The binder covers a helical face of its target, a phage protein, where leucines and aromatic rings lie among charged side chains. It also reaches the highly charged loop at the target's C-terminus.

Target sequence: MTKFSLIPNPTFSATASIPRAGAEDGKLTFTFRHKTLEELRAMDERLQKAAEGKKAIVEPQADYLMEIVEGWALPDEFTRDNVIVLLQNYPRAFDSIGLAYTKELMGMREKN

The binder is an antibody Fv with a heavy chain (HC) and a light chain (LC), starting from: VH: QITLKESGPTLVKPTQTLTLTCTFSGFSISDPGQEVSWIRQPPGKALEWLASIHWLSFKQYNPSLKSRLTVTKDTSKNQVVLTMTNMDPVDTATYYCAREVDGYFDYWGQGTLVTVSS VL: DIQMTQSPSSLSTSVGDRVTITCRASQDIDDDLAWYQQKPGKAPKLLIYDATSLFSGVASRFSGSGSGTDFTFTISSLQPEDVATYFCQQYDSTPFTFGQGTKLEIK

Predicted starting complex, target first:
């Protein structure tokens, strides 16, 4: 049992439920990087700016995920290119992953 | 004191795009943990959740309407904007914005009636 | 989607009476249930969240109970200002869904 520390562990795990066409949600476990609230606010501002006026936002979303994710429980290598493959195939993945991340980071009661 | 207010057109024609703005005070959409949601109520019918937007810009949409809905935020103006495409007379409803807490809605705007008619 | 079924659809009772409204979810929603009051021409007002927790500023005559699929909303002693429609809402999973409502009137 780890003692409470002012500086948290650099990573934590959480599972996202990713909607799939014609199937149950896919469960995918990520290893996330701990970020401060100030860092998260700055990252959100950069994402909004990078997506401004664009039709396709998959690349800015992948960059955001590369900042908060260290790895995933898939046999495929965790890379920016493979994150783009995930986002292209599962349009709701970005929001699902982000919600799983913030729910765990904030210590909020789990919802489905 | 937390308040929210909906603004936008009250009459739209079928096929047009509806854009509604929620302006709120007493909290910021950039404050950690904050979410703002859109809910509608057709006359005499049950409430229907439409969309939510998170302080980190993550979004959730009602699956039955997801192709027609877009929600965005403007943190500097303390506003959330709902866009709904291809309006139909069945979309006539009072549209509310509300502050969402873990999926329930603690403070609501007064609502704005949007009529979709030829 | 999780269906929320309220009973009864309407209710007419006297000032001072105990009022009971039930809500049934089509699947287990744990305690992720809220109750709202809505008066004609007004927005809903949150009364109870997490099935049993009274929202700030809400009168103590309102209460909620239940978990899983069966939930009950109670007004211990009906007051004239309680005339309204009452809705339950689940937030266990999206889409968040509401009951059709129970219209409460005074005899």
């Amino acid at each position: 049992m780890t003692k409470f520390s002012l500086i948290p562990n650099p990573t934590f795990s959480a599972t996202a439920s990713i909607p799939r066409a014609g199937a149950e949600d896919g469960k995918l476990t990520f290893t996330f990087r701990h970020k401060t609230l100030e860092e998260l606010r700055a990252m959100d501002e950069r994402l909004q700016k990078a997506a401004e006026g664009k039709k396709a936002i998959v690349e800015p979303q992948a960059d955001y995920l590369m900042e908060i994710v260290e790895g995933w429980a898939l046999p495929d290598e965790f890379t920016r290119d493979n994150v783009i493959v995930l986002l292209q195939n599962y349009p709701r993945a970005f929001d699902s992953i982000g919600l799983a991340y913030t729910k765990e980071l904030m210590g909020m009661r789990e919802k489905n | 004191q937390i308040t929210l207010k909906e603004s936008g057109p009250t009459l739209v024609k079928p096929t047009q795009t509806l854009t509604l703005t929620c302006t709120f005070s007493g909290f910021s959409i950039s404050d950690p943990g904050q979410e703002v949601s859109w809910i509608r109520q057709p006359p005499g019918k049950a409430l229907e959740w439409l969309a939510s937007i998170h302080w980190l810009s993550f979004k959730q949409y009602n699956p039955s309407l997801k192709s027609r809905l877009t929600v965005t935020k403007d943190t500097s103006k303390n506003q959330v904007v709902l866009t709904m495409t291809n309006m139909d007379p069945v979309d006539t409803a009072t549209y509310y914005c509300a502050r969402e807490v873990d999926g329930y809605f603690d403070y609501w705007g007064q609502g704005t009636l949007v009529t979709v008619s030829s | 989607d999780i269906q929320m079924t309220q009973s009864p659809s309407s209710l007419s009772t006297s000032v001072g009476d105990r009022v009971t409204i039930t809500c049934r979810a089509s699947q287990d929603i744990d305690d992720d249930l809220a109750w709202y009051q809505q008066k004609p021409g007004k927005a809903p007002k949150l009364l109870i969240y997490d099935a049993t927790s009274l929202f700030s500023g809400v009168a103590s005559r309102f209460s909620g109970s239940g978990s899983g699929t069966d939930f009950t909303f109670t007004i211990s002693s009906l007051q004239p200002e309680d005339v309204a429609t009452y809705f339950c809402q689940q937030y266990d999973s999206t889409p968040f869904t509401f009951g059709q409502g129970t219209k409460l009137e005074i005899k």

All structures and outcomes here are computed, and none has been checked by experiment. Numbering runs sequentially along each chain and follows no antibody scheme. Binder residues carry HC or LC, and residues without a prefix are the target's.

At the start, the HC CDR-H2 loop lies against the helices, while aspartates in LC CDR-L1 and CDR-L2 pair with Arg109 and Lys111 in the target's tail. Each mutant is made from, and compared with, the best design so far, called the working design.

The first swap, HC p.Phe58Tyr, adds a hydroxyl to a CDR-H2 ring nestled among Tyr64, Phe94, Asp95, Gly98, Leu99 and Thr102. By the model, this mutant is more likely to bind, and it becomes the working design. The tyrosine keeps all those neighbors except Thr102 and hydrogen-bonds to Tyr64, while HC Ser57 gains a hydrogen bond to Gln48. The likely benefit is added polar bonding at little cost in packing.

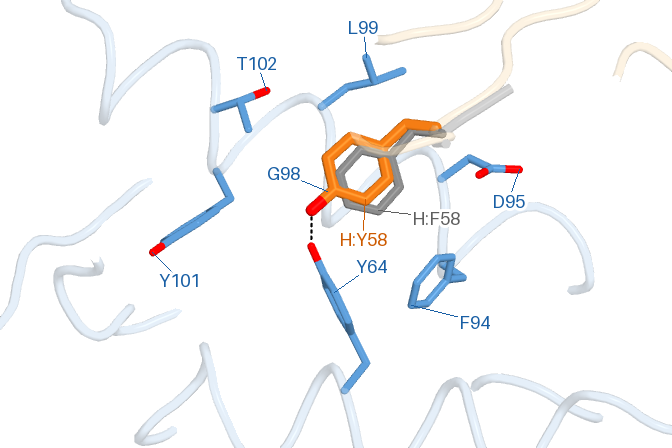
HC p.Phe58Tyr near Tyr64, Phe94 and Leu99, with the old side chain gray, the new one orange and target residues blue. Here and below, any dashes link polar atoms that lie close in one sampled model; the discussion ignores those that don't recur across predictions.

In CDR-L2, LC p.Asp50Lys reverses the charge of a residue that now forms a salt bridge with Lys111. The mutant is expected to be a weaker binder and is set aside. The new lysine only grazes Lys111, the binder shifts, and HC Lys59 comes to rest against Asp95. Replacing an attraction with a repulsion near the basic tail is the probable cost.

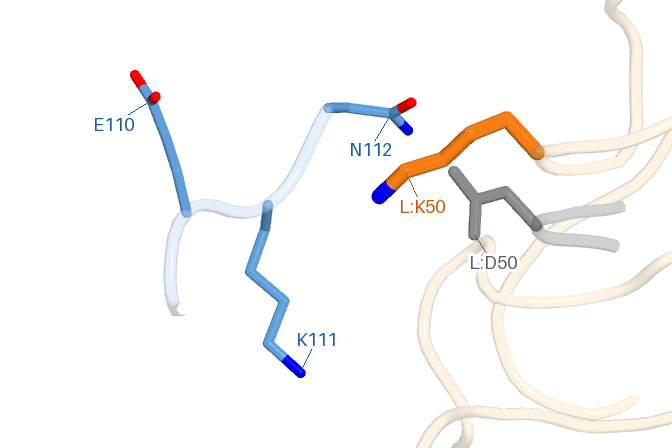
LC p.Asp50Lys beside Glu110, Lys111 and Asn112.

HC p.Leu56Arg replaces a CDR-H2 leucine that leans on Leu40. The model rates binding far less likely and finds no reliable placement for the binder. A long, charged side chain probably fits poorly against this hydrophobic spot.

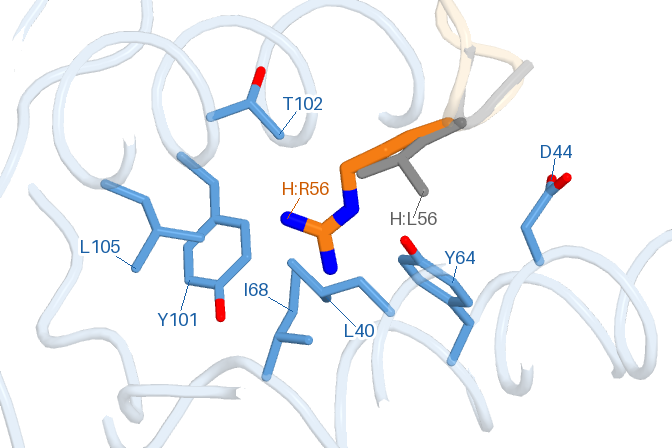
HC p.Leu56Arg, overlaid on the working design's pose, near Leu40, Asp44 and Tyr64.

HC p.Lys59Ala shortens a CDR-H2 residue whose backbone hydrogen-bonds to Asp95. A far weaker binder is expected. The backbone bond survives, HC Tyr58 touches Thr102, and HC Tyr61 and HC Lys66 gain hydrogen bonds to Arg92, although HC Ser57 loses its bond to Gln48. These contacts do not readily explain so large a drop.

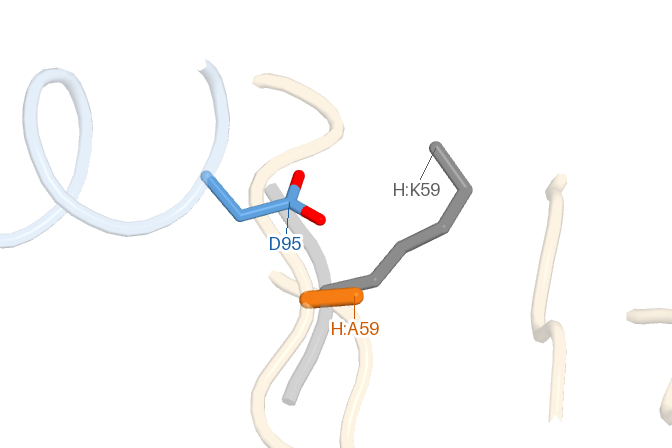
HC p.Lys59Ala next to Asp95.

With HC p.Trp55Met, a flexible chain replaces the CDR-H2 indole that rests on Leu37, Arg41 and Met106. This mutant is much less likely to bind, by the model. Its position on the target is uncertain, perhaps because methionine, though hydrophobic, cannot supply the broad, rigid face of tryptophan.

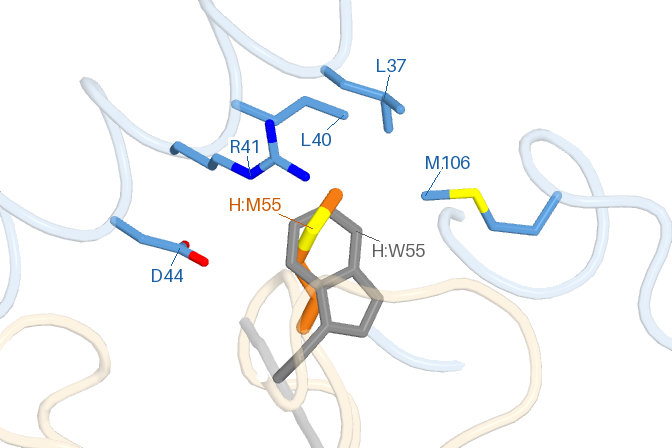
HC p.Trp55Met among Leu37, Leu40, Arg41 and Met106.

Next door, HC p.His54Asp changes a histidine that touches Leu99 and Thr102 and hydrogen-bonds to the latter. The result is expected to be a much weaker binder. No dependable complex emerges. Aspartate may be too short to keep those contacts, and its charge would be costly to bury beside a leucine.

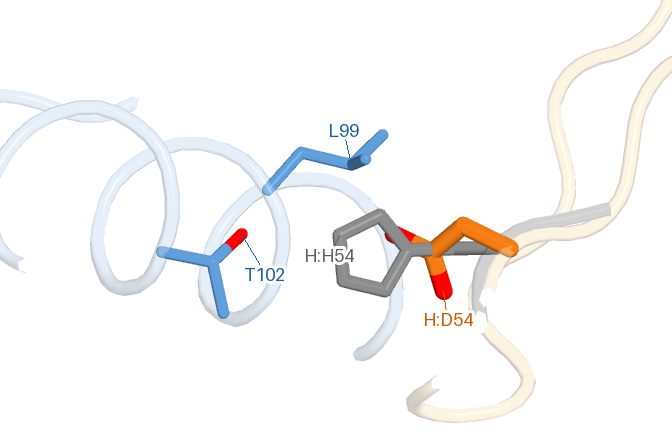
HC p.His54Asp, overlaid on the working design's pose, with Leu99 and Thr102.

HC p.Trp55Phe puts a different aromatic ring at the position that contacts Leu37, Arg41 and Met106. By the model, binding becomes far less likely. The binder has no settled orientation, which suggests that aromatic character is insufficient here and that the indole's size and shape matter.

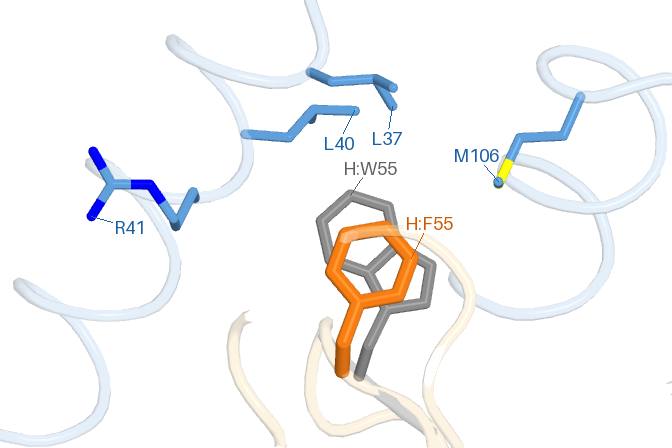
HC p.Trp55Phe facing Leu37, Leu40, Arg41 and Met106.

HC p.Leu56Asp exchanges the leucine on Leu40 for an acid of similar size. The expectation is a far weaker binder, and the model cannot place it with confidence. Since both charges fare badly here, the loss of nonpolar contact is the simplest inference.

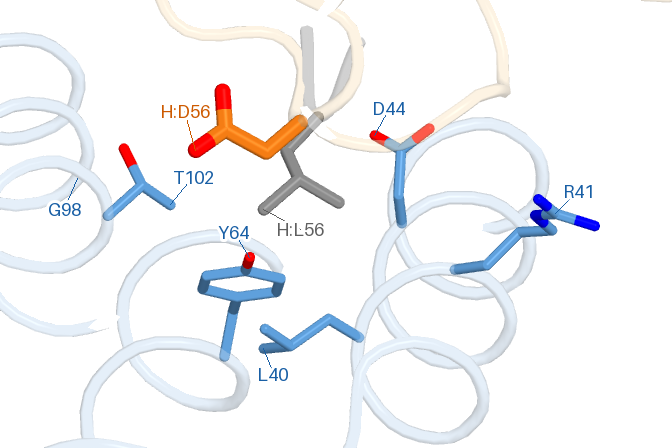
HC p.Leu56Asp, overlaid on the working design's pose, near Leu40, Arg41 and Asp44.

A double mutant combines HC p.Trp55Leu with HC p.Ser57Tyr. The tryptophan lies against Leu37, Arg41 and Met106, and the serine hydrogen-bonds to Asp44 and Gln48. Together the swaps make binding much less likely, by the model, and leave no trustworthy pose. Leucine may cover too little surface and tyrosine may crowd a small polar site, but their effects cannot be separated.

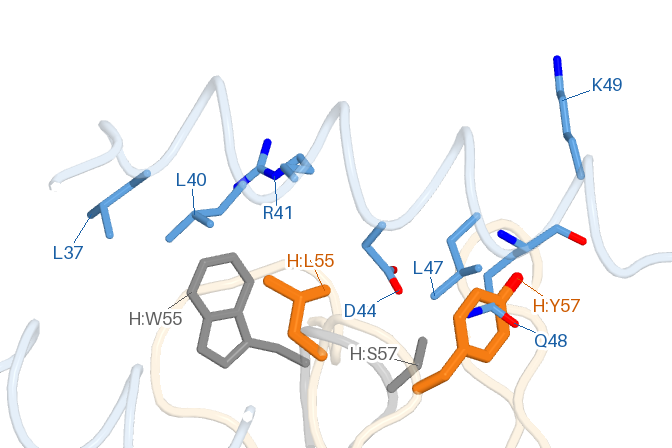
HC p.Trp55Leu and HC p.Ser57Tyr, overlaid on the working design's pose, near Leu37, Arg41, Asp44 and Gln48.

In CDR-L3, LC p.Asp92Asn neutralizes a residue with no lasting hold on the target. The model finds the mutant about as likely to bind, so the aspartate stays. Asparagine makes no stable contact either, which probably explains the indifference.

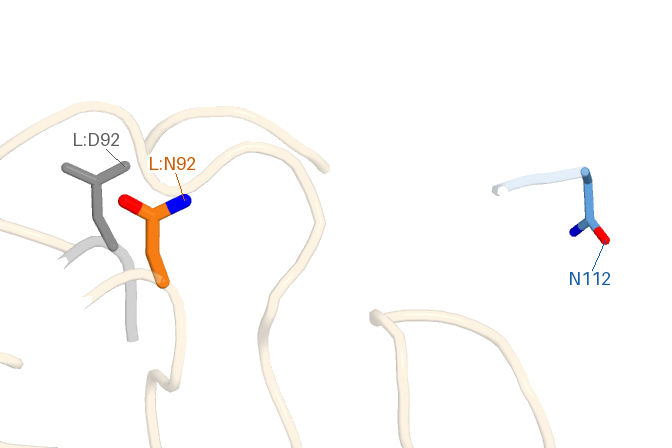
LC p.Asp92Asn near Asn112.

LC p.Asp32Thr alters a CDR-L1 aspartate that forms salt bridges in the starting design but has no consistent partner in the working design. Expected binding strength is essentially unchanged, and the swap is not kept. Threonine does touch Lys111, apparently too modest a gain to matter.

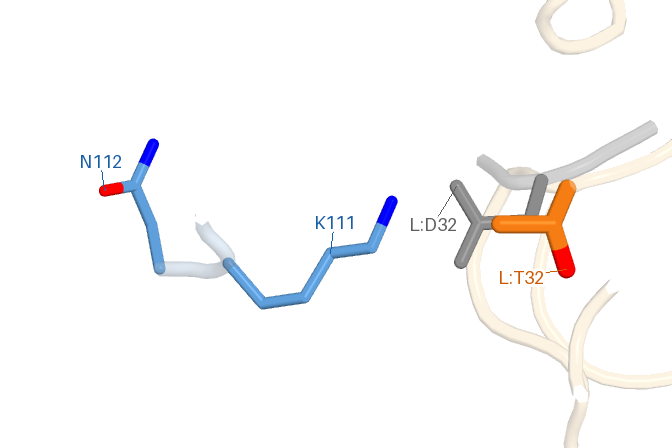
LC p.Asp32Thr beside Lys111 and Asn112.

LC p.Asp50Glu lengthens the CDR-L2 acid paired with Lys111. This mutant is expected to be neither stronger nor weaker as a binder, and the working design stands. Glutamate holds no persistent contact. Taken with the lysine swap, this hints that the charge here matters more than one particular salt bridge.

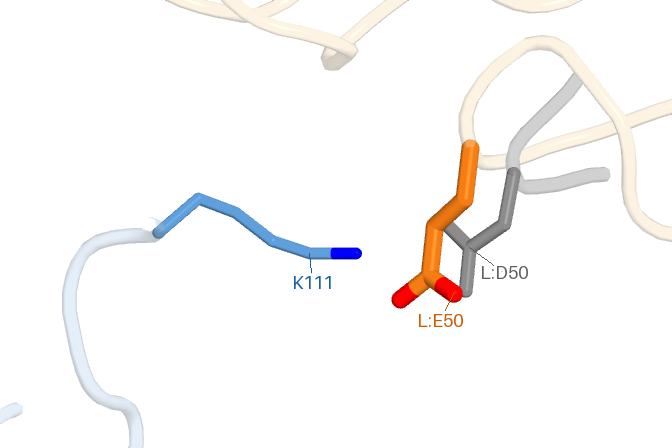
LC p.Asp50Glu with Lys111.

HC p.Tyr58Asp and LC p.Asp30Leu come as a pair. The tyrosine hydrogen-bonds to Tyr64 and also contacts Phe94, Asp95, Gly98 and Leu99, while the CDR-L1 aspartate has no regular partner. By the model, the mutant is far less likely to bind. It has no well-defined pose. Trading a packed ring for an acid near Asp95 is a plausible cause, though this pair alone cannot assign the blame.

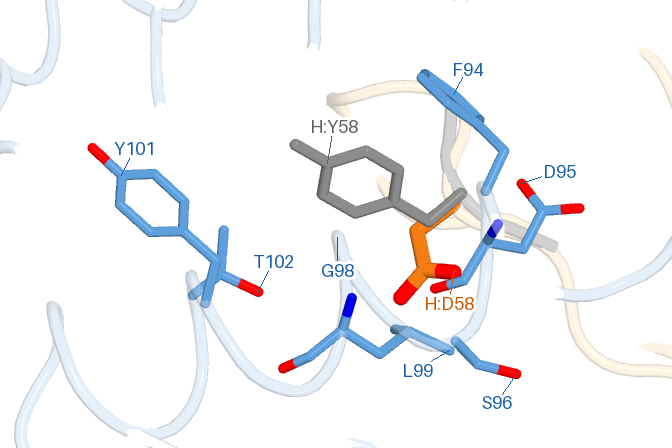
HC p.Tyr58Asp, overlaid on the working design's pose, near Phe94, Asp95, Gly98 and Leu99.

Another mutant joins HC p.Trp55Phe to HC p.Tyr58Phe, changing both the indole on Leu37, Arg41 and Met106 and the ring bonded to Tyr64. It is expected to be a far weaker binder. No convincing arrangement is found. The tryptophan swap does similar damage alone, so it could account for the result without the loss of the hydroxyl.

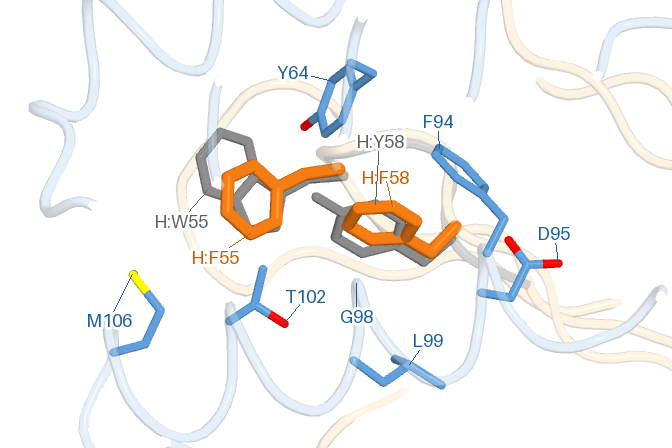
HC p.Trp55Phe and HC p.Tyr58Phe with Tyr64, Phe94, Leu99 and Met106.

LC p.Asp32Phe in CDR-L1 and LC p.Tyr91Glu in CDR-L3 replace residues that both lack stable target contacts. The model makes this mutant more likely to bind, and both swaps enter the working design. LC Phe32 lies against Arg109 and Lys111, and LC Glu91 forms a backbone hydrogen bond with Lys111. In CDR-H3, HC Asp102 now touches Met108 and holds Lys111 through a salt bridge and a backbone hydrogen bond. The ring may offer a surface for the long basic side chains while nearby acids balance their charge, but neither swap can be credited alone.

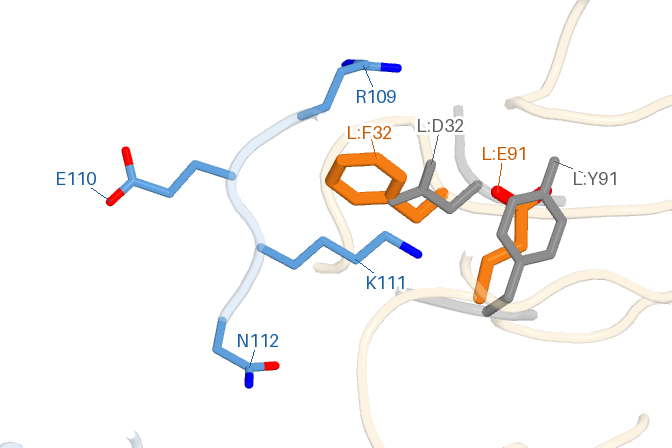
LC p.Asp32Phe and LC p.Tyr91Glu along Arg109, Glu110, Lys111 and Asn112.

LC p.Asp30Leu now appears by itself, at a position that still has no steady partner. The mutant is expected to be a stronger binder and is carried forward. The leucine rests against Asn112, LC Asp28 gains a backbone hydrogen bond to the same residue, and LC Phe32 extends its contact to Glu110. A closer fit around the end of the tail is the likely reason. This also points to HC p.Tyr58Asp as the trouble in the earlier pair, although the background has since changed.

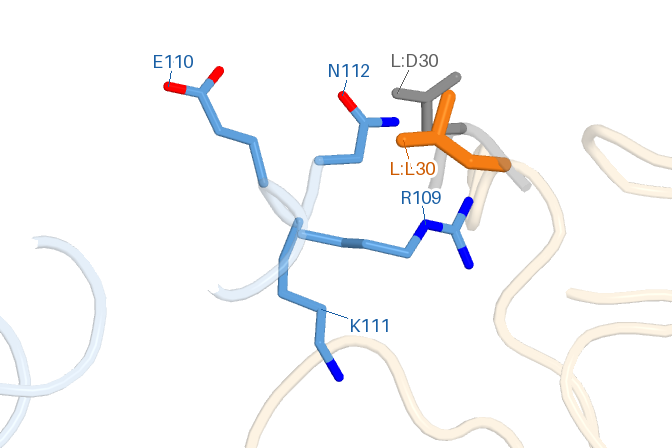
LC p.Asp30Leu near Arg109, Glu110, Lys111 and Asn112.

The best design overall carries HC p.Phe58Tyr, LC p.Asp30Leu, LC p.Asp32Phe and LC p.Tyr91Glu. By the model, it is far more likely to bind than the starting design, and its interface is predicted with confidence.

Final sequence: VH: QITLKESGPTLVKPTQTLTLTCTFSGFSISDPGQEVSWIRQPPGKALEWLASIHWLSYKQYNPSLKSRLTVTKDTSKNQVVLTMTNMDPVDTATYYCAREVDGYFDYWGQGTLVTVSS VL: DIQMTQSPSSLSTSVGDRVTITCRASQDILDFLAWYQQKPGKAPKLLIYDATSLFSGVASRFSGSGSGTDFTFTISSLQPEDVATYFCQQEDSTPFTFGQGTKLEIK

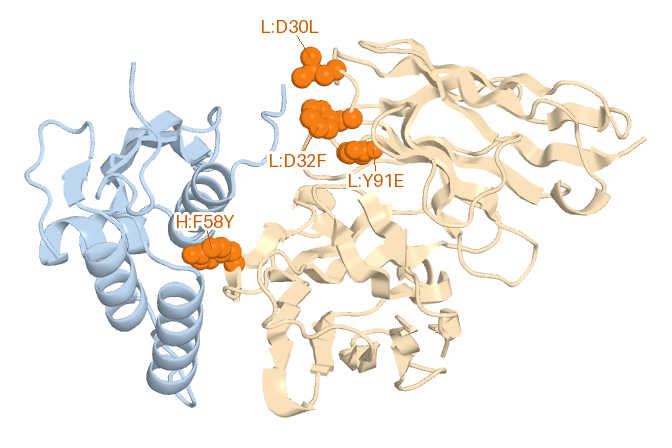
The whole final complex, with the target pale blue, the binder pale orange and side chains that differ from the start as orange spheres.

Against this target, the predictions favor a binder anchored on the helices by CDR-H2. That means histidine at HC 54 for Leu99 and Thr102, a full tryptophan at HC 55 for Leu37 and Arg41, nonpolar leucine at HC 56 for Leu40, and tyrosine at HC 58 to combine ring packing with a hydrogen bond to Tyr64. They also favor keeping HC Lys59, for unclear reasons. HC Ser57 supplies hydrogen bonds to Asp44 and Gln48, though it is never varied alone.

At the tail, the predictions favor leucine at LC 30 and the pairing of phenylalanine at LC 32 with glutamate at LC 91, while acids at LC 31, LC 50 and HC 102 meet Arg109 and Lys111. They argue against a smaller side chain at HC 55, either charge at HC 56, aspartate at HC 54 and probably at HC 58, and a positive charge at LC 50.